Engineer: Which surface of the target, a DUF3572 domain-containing protein, does this antibody Fv cover? These are the sequences.

Target: MPFSADRAEVLGLKALTWLAGNEELLPIFLGSSGASLSDLRDRVNDPEFLGAVLDFLLMDDSWVMAFCDHEGVPYPSLVEARATLPGGEQVHWT

Starting design: VH: QVQLVETGGGLVQPGGSLRLSCEASEITISDYNMTWVRQAPGKGLEWVSLITKRGRSVLSDSLKGRFTVSRDNSKNTMNLEMNSLRAGDTAVYYCARADSDVGLAADVWGQGTTVTVSS VL: AIQLTQSPSSLSASVGDRVTITCQATHDIEDSLNWYQQKPGKAPKLLIYDASNLHTGVPSRFSGSGFGTTFTFTISSLQPEDIATYFCHQNLPLPYIFGPGTKVEIK

Modelled complex:
């Protein structure tokens, strides 16, 4: 079942919320993405930004597991949500 | 003038359900982020939920699974559905607009509707 | 999640006095700190947004300052109609958080 755009955006927003409360990961995200602290407020309505948040979490399996366990969602849900958000199609899969 | 009016409060037993509505006038509700905030008697303000301009919602972690926020653009309303109510949910419930022109602060508030959970 | 504290929790001052309230955040929120006034039995009212910007129609005796984790709210000359509880509010990251409030009374 493909993820709906609505579900993908909601999951992205939850990921942003979780990431914003993670003292260890938030600075790494900001540094690697070039995002600013103000983006956490100003881009909650931006599906491309939410996609970037999911991209960040998907760099490390342990981060995916921690977030998904927090939300009570299956681990594949992040990959599915990312694929649905803008910029989600990838040329190569691992 | 912009107005928000909450309705649907009342007395309910523990485990019960209520549906609150926030009706806006003089604005189109889908042009803004909207929020629910509650205040227990004699206590401070507690954020409940956000619904974004795009219609996506986030609830406070302590309330997810029990509460649902939604928007009905045809009626220009935001709704809060509350299930499995507990004594700790007793509060005045406010809806508020978060306007980007004022840093997404809550610049317009309704008068509130009172929910009392008592056996 | 971000925590906010306010000090003092209550105060009593005379008309014309300068009143200062402090809000502390546990994490850097830049200037995403807002101040609200709530009179008994009424909804909150926005006074200051983004730490220092006066909302439309708010008297100039109200002001705010701060950046990062420490914020100050000031009433330059307290008036009788300023009896209320004042809340700070952070809206940088979700979840949004309100401070516990400061009750201001006239002695």
């Amino acid at each position: 079942m493909p993820f709906s755009a609505d579900r993908a955006e909601v999951l992205g927003l939850k990921a942003l919320t979780w990431l914003a409360g993670n003292e260890e990961l938030l600075p790494i995200f900001l540094g690697s993405s070039g995002a600013s602290l103000s983006d956490l407020r100003d881009r909650v309505n931006d599906p491309e930004f939410l996609g970037a948040v999911l991209d960040f979490l998907l760099m490390d399996d342990s981060w995916v597991m921690a977030f998904c366990d927090h939300e009570g969602v299956p681990y594949p849900s992040l990959v599915e949500a990312r694929a649905t958000l803008p910029g989600g199609e990838q040329v190569h899969w691992t | 003038q912009v107005q928000l009016v909450e309705t649907g409060g009342g007395l309910v037993q523990p485990g019960g359900s209520l549906r609150l509505s926030c009706e806006a006038s003089e604005i189109t509700i889908s042009d803004y982020n909207m929020t629910w905030v509650r205040q227990a008697p004699g206590k401070g303000l507690e954020w409940v939920s956000l619904i974004t301009k795009r219609g996506r919602s986030v609830l406070s972690d302590s309330l997810k699974g029990r509460f649902t926020v939604s928007r009905d653009n045809s009626k220009n309303t935001m709704n809060l559905e509350m299930n499995s109510l507990r004594a700790g949910d007793t509060a005045v419930y406010y809806c508020a607009r978060a306007d980007s022109d004022v840093g997404l602060a809550a610049d317009v508030w309704g008068q509130g509707t009172t929910v009392t959970v008592s056996s | 999640a971000i925590q906010l504290t306010q000090s003092p929790s209550s105060l009593s001052a005379s008309v014309g006095d300068r009143v200062t309230i402090t809000c502390q955040a546990t994490h850097d929120i830049e200037d995403s700190l807002n101040w609200y006034q709530q009179k008994p039995g009424k909804a909150p009212k926005l006074l200051i947004y983004d730490a220092s910007n006066l909302h439309t129609g708010v008297p100039s005796r109200f002001s705010g300052s701060g950046f990062g984790t420490t914020f100050t709210f000031t009433i330059s000359s307290l008036q009788p109609e300023d009896i209320a509880t004042y809340f700070c509010h952070q809206n940088l990251p979700l979840p949004y958080i309100f401070g516990p409030g400061t009750k201001v009374e006239i002695k």

Analyst: It covers a mostly helical face, with acidic D6 and E9, hydrophobic V10, L13 and L37, basic R41, and N45 in a loop. Every structure and binding outcome here comes from computation, not measurement. Binder residues carry VH or VL, and numbering runs sequentially along each chain.

Engineer: Does VL L94W leave binding unchanged?

Analyst: No, predicted binding falls sharply. In CDR-L3, the leucine rests against target T17. Tryptophan keeps that contact and reaches target V44, but VH G103 and VL L92 lose their backbone hydrogen bonds to target R41. The bulky ring may push the neighbouring loops out of position.

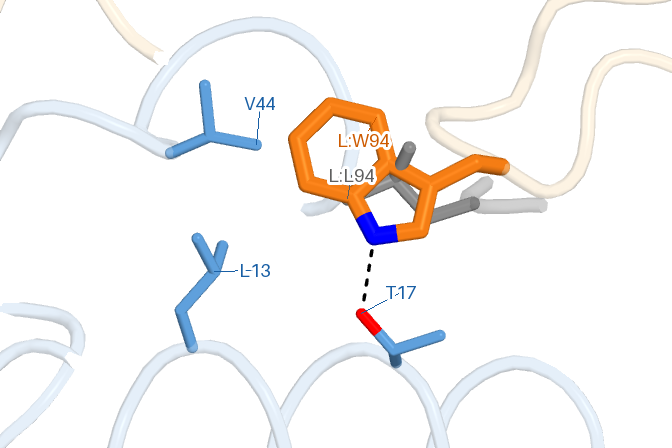
VL L94W near target L13, T17 and V44, with the old side chain gray, the new one orange and target residues blue. Only one of the repeated predictions is pictured each time, with dashes for its possible hydrogen bonds; some don't hold up in repeat predictions, and the text doesn't count them.

Engineer: Should VL N91Y + VL L94W be avoided?

Analyst: Yes, modelled binding drops steeply. VL N91 only grazes target R41, and with both aromatics in CDR-L3 there is no reliable pose. The tryptophan is already damaging alone, so the tyrosine's share is unclear.

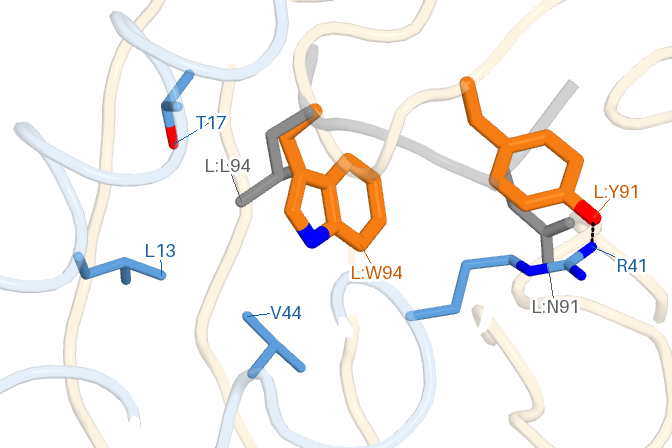
VL N91Y + VL L94W with target L13, T17, R41 and V44.

Engineer: Does the VH V58L mutant bind more or less tightly than the starting design?

Analyst: Less tightly, by prediction. Either side chain at this CDR-H2 position lies against target L13. However, both backbone hydrogen bonds to target R41 disappear, as does the contact between VL L94 and target T17. The longer side chain may shift how this design sits.

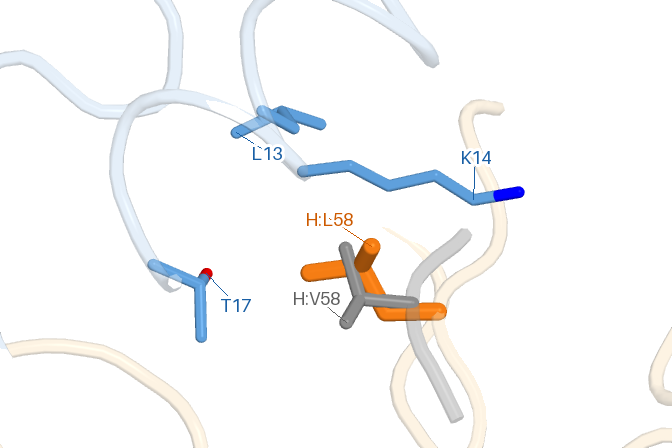
VH V58L beside target L13, K14 and T17.

Engineer: Is VH T52G a downgrade?

Analyst: Yes, a large predicted one. This CDR-H2 threonine packs against target N45 and hydrogen-bonds to it, while the mutant has no dependable pose. Glycine removes the side chain and may also loosen the loop.

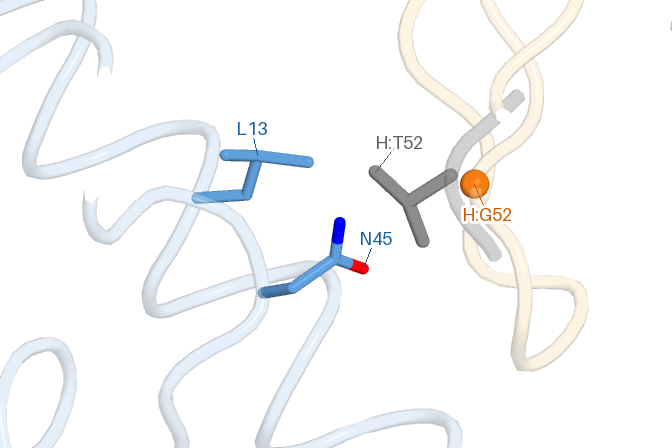
VH T52G laid onto the earlier design's pose, with target L13 and N45.

Engineer: Does binding stay the same with VH R56L + VH L104G?

Analyst: No, it is expected to go down. VH R56, in CDR-H2, forms salt bridges with target D6 and E9. Leucine still touches target E9 and V10 but cannot pair with an acid. In CDR-H3, glycine gives up the packing of VH L104 on target R41. Either loss could be responsible.

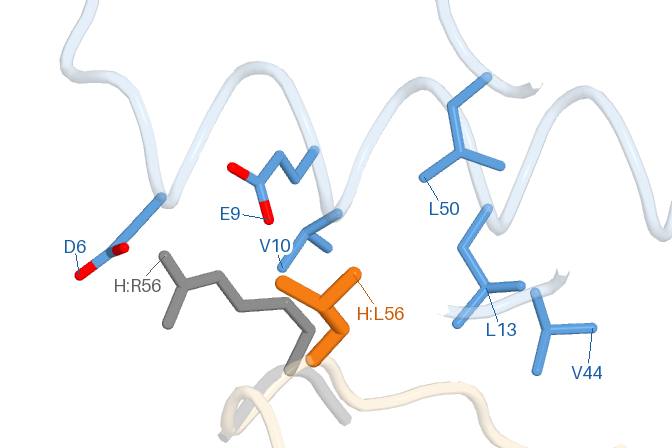
VH R56L among target D6, E9, V10 and L13.

Engineer: Should we stay away from VH G103S?

Analyst: Not necessarily; it is predicted to be neutral. The CDR-H3 glycine makes a backbone hydrogen bond to target R41, whereas serine only brushes that residue. The bond seems dispensable, but with no gain the starting design stays.

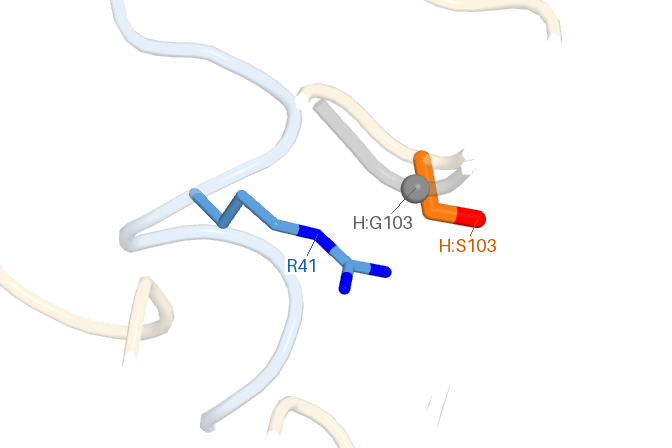
VH G103S next to target R41.

Engineer: Does VH R54Y + VH R56H bind more or less tightly?

Analyst: Far less tightly, in the prediction. VH R54 pairs with target E9 and lies against target N45 and P47, while VH R56 pairs with both acids. The mutant finds no trustworthy pose. Stripping positive charge from CDR-H2 is a plausible cause, though the replacements cannot be judged separately.

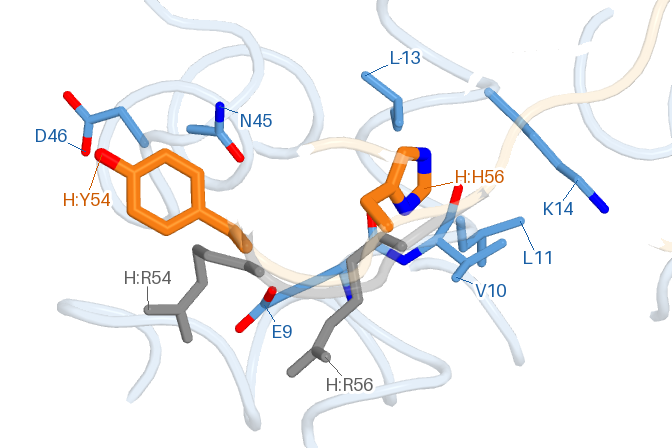
VH R54Y + VH R56H laid onto the earlier design's pose, near target E9, V10, L13 and N45.

Engineer: Would VH G103W be a step down?

Analyst: Yes, a steep one as modelled. The glycine's backbone sits against target R41, and tryptophan leaves no credible pose. Since serine is tolerated, the likely problem is a lack of room for the large ring.

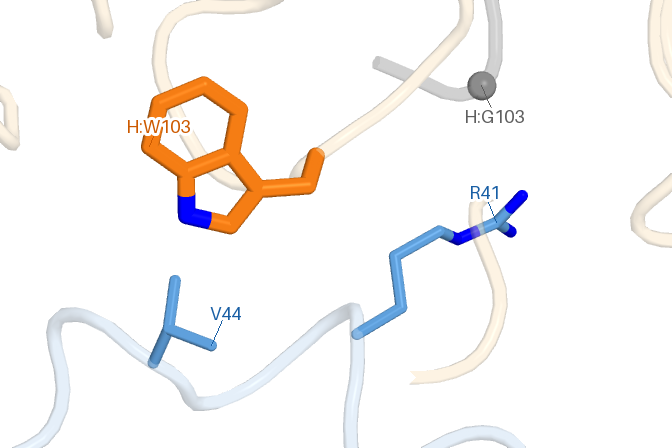
VH G103W laid onto the earlier design's pose, with target R41 and V44.

Engineer: Is binding unchanged by VL D50F + VL P93T?

Analyst: No, computed binding declines. In CDR-L2, phenylalanine trades the aspartate's salt bridge with target R41 for packing. In CDR-L3, threonine settles against target A20 and L40, which proline hardly reaches. VH G103 also loses its hydrogen bond. The added packing does not rescue the pair, and neither replacement can be singled out.

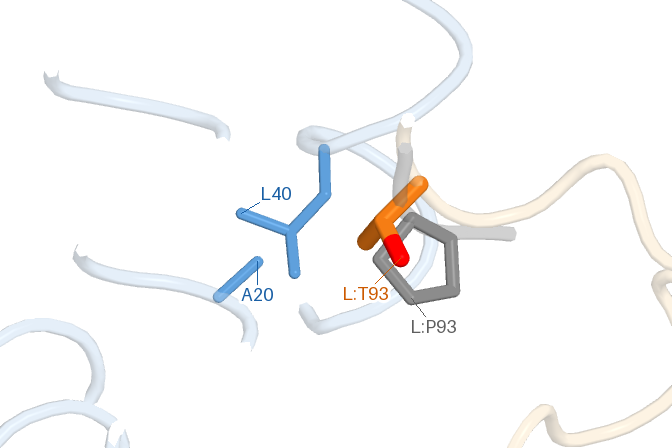
VL P93T beside target A20 and L40.

Engineer: Should VH L104Y be avoided?

Analyst: No, it boosts predicted binding and becomes the best design so far. Both side chains pack against target R41, so the contacts alone do not explain the gain. An aromatic face may suit arginine's flat, charged end better, through a cation–π interaction.

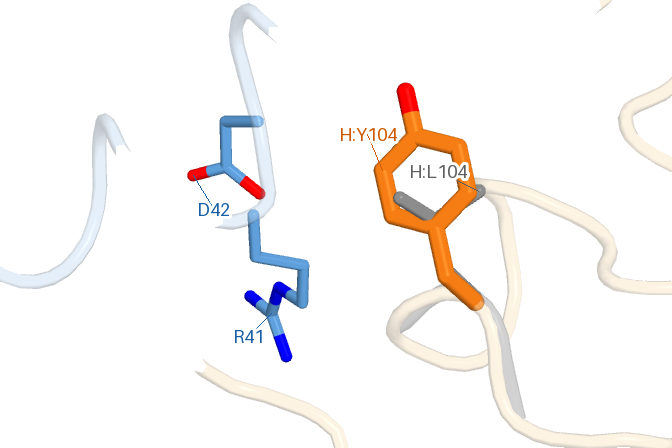
VH L104Y with target R41 and D42.

Engineer: With that tyrosine in place, does VH G103S bind more or less tightly?

Analyst: About equally, by prediction. Serine again gives up the backbone hydrogen bond and only skims target R41. The glycine stays.

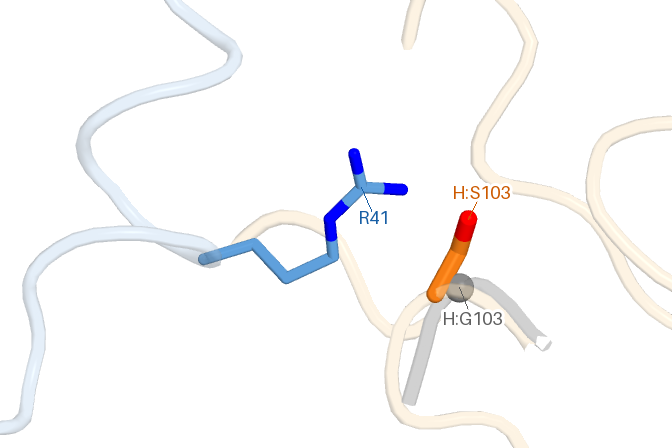
VH G103S near target R41.

Engineer: Is VL D50L a downgrade from the best design so far?

Analyst: No, it is modelled as a lateral move and is not kept. Leucine loses the salt bridge and scarcely meets target R41. The hydrogen bonds from VH G103 to target R41 and from framework VH D61 to target H70 also go, as does an unfavorable approach of VH D61 to target E71. That relief may offset the losses, or the salt bridge may simply contribute little.

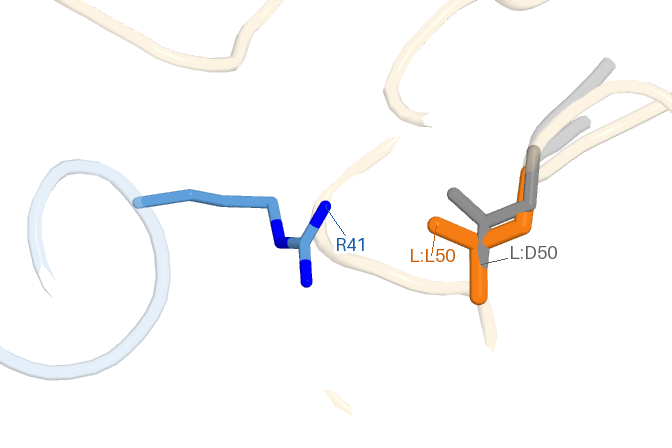
VL D50L facing target R41.

Engineer: Does VH R56K + VL I29V leave binding as it is?

Analyst: No, predicted binding goes up, and both are carried forward. Lysine keeps the packing on target D6, E9 and V10 and the salt bridge to D6, but loses the one to E9. VH R54 now packs against that glutamate, so the two bases may share the acidic patch more comfortably. In CDR-L1, neither isoleucine nor valine contacts the target consistently, but an indirect effect is possible, so credit belongs to the pair.

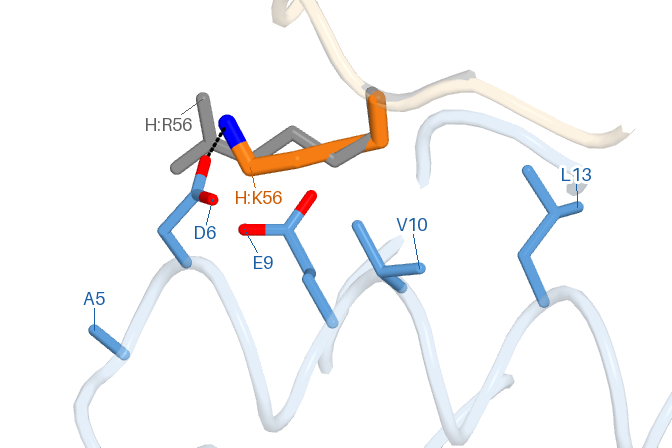
VH R56K with target D6, E9, V10 and L13.

Engineer: Should VH V58L be avoided in this background?

Analyst: No, here it improves computed binding and joins the best design so far. Leucine now reaches target K14 as well as L13, although VH K53 stops packing on target N45 and VL L94 leaves target T17. Unlike before, the backbone bonds to target R41 survive. The intervening replacements may let the longer side chain fit, so an outcome in one background need not carry over to another.

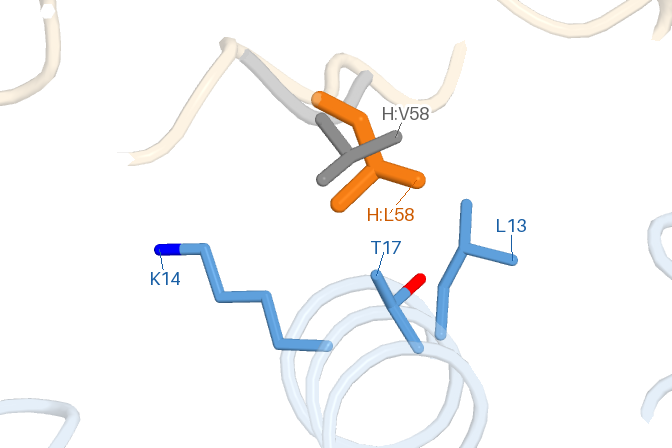
VH V58L against target L13, K14 and T17.

Engineer: Does the VH K56Y mutant hold the target more or less tightly?

Analyst: Less tightly, the prediction says. Tyrosine hydrogen-bonds to target E9 and packs against target E9, L13, N45 and L50. However, it abandons the salt bridge to target D6, and VH R54 loses its packing on E9. Positive charge seems more useful here than a wider contact surface.

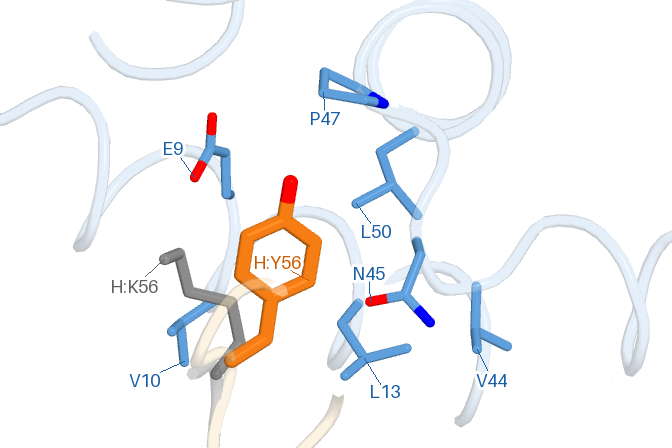
VH K56Y among target E9, L13, N45 and L50.

Engineer: Is VL D28L a step backward?

Analyst: No, it is predicted to be a sideways move, so the aspartate stays. Both residues at this CDR-L1 position touch target L37. A hydrophobic partner might seem a better match, but perhaps the contact is too exposed to reward it.

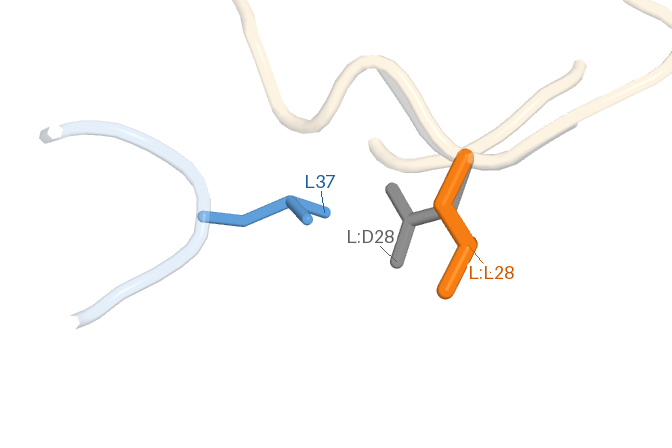
VL D28L beside target L37.

Engineer: Does VL L92I leave binding unchanged?

Analyst: No, modelled binding goes down. Isoleucine keeps the packing on target L37 but loses the backbone-to-backbone hydrogen bond with target R41. Branching close to the main chain may distort this part of CDR-L3.

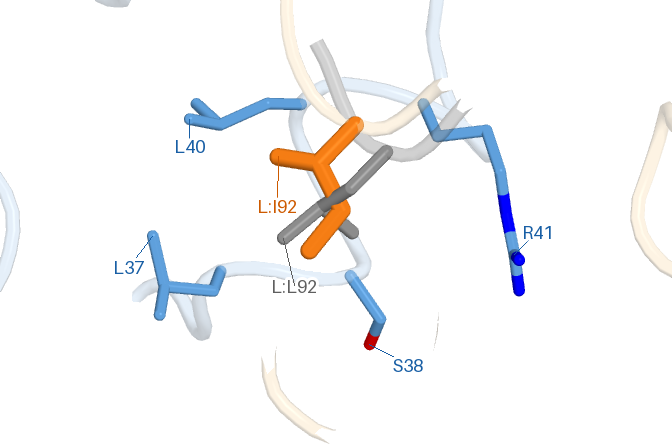
VL L92I with target L37, S38, L40 and R41.

Engineer: Is VH L58I one to avoid?

Analyst: Not necessarily; it is expected to be neutral, and leucine stays. Isoleucine adds target T17 to the contacts with L13 and K14. VH K53 regains its packing on target N45, VL L94 returns to T17, and VL P93 meets target L40. The contacts do not explain why this brings no gain.

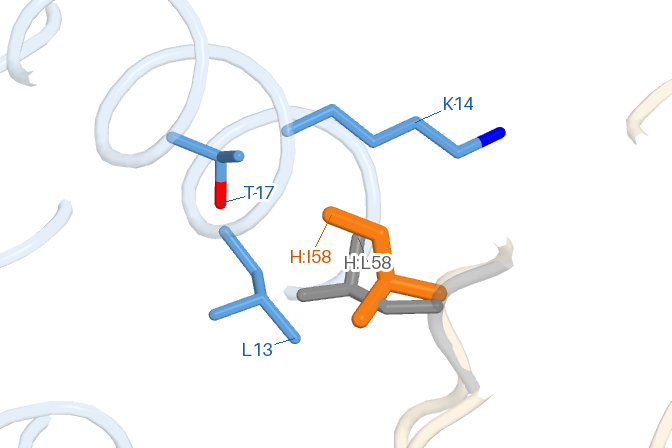
VH L58I near target L13, K14 and T17.

Engineer: Which design is best overall?

Analyst: The one with VH R56K + VH V58L + VH L104Y + VL I29V. It is predicted to bind far better than the start, and its modelled interface is confident.

Final design: VH: QVQLVETGGGLVQPGGSLRLSCEASEITISDYNMTWVRQAPGKGLEWVSLITKRGKSLLSDSLKGRFTVSRDNSKNTMNLEMNSLRAGDTAVYYCARADSDVGYAADVWGQGTTVTVSS VL: AIQLTQSPSSLSASVGDRVTITCQATHDVEDSLNWYQQKPGKAPKLLIYDASNLHTGVPSRFSGSGFGTTFTFTISSLQPEDIATYFCHQNLPLPYIFGPGTKVEIK

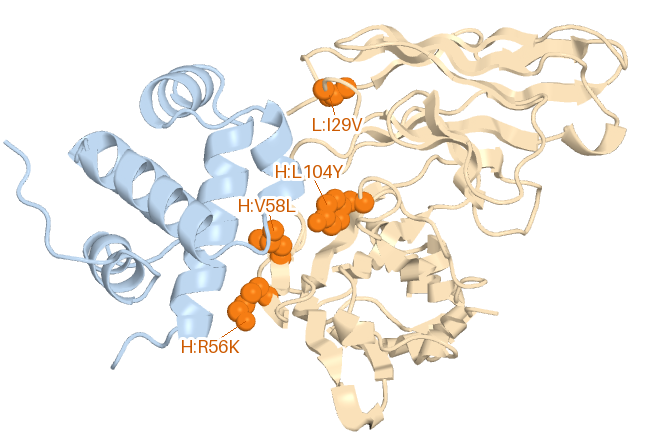
The whole final complex, with the target pale blue, the binder pale orange and side chains that differ from the start as orange spheres.

Engineer: So what does this target want from a binder?

Analyst: The predictions favor positive charge facing target D6 and E9, supplied by VH R54 and VH K56. They favor keeping VH T52, which hydrogen-bonds to target N45 alongside VH N33 and the CDR-H2 backbone. Target L13 and K14 suit leucine or isoleucine at VH 58, though leucine helps only in the later background.

At target R41, they favor tyrosine at VH 104, a small residue at VH 103, and leucine at VL 92, which also covers target L37. The aspartates at VL 28 and VL 50 can each give way to leucine with little predicted effect.

They argue against tryptophan at VL 94 or VH 103, glycine at VH 52, isoleucine at VL 92, and trading the charge at VH 56 for more packing.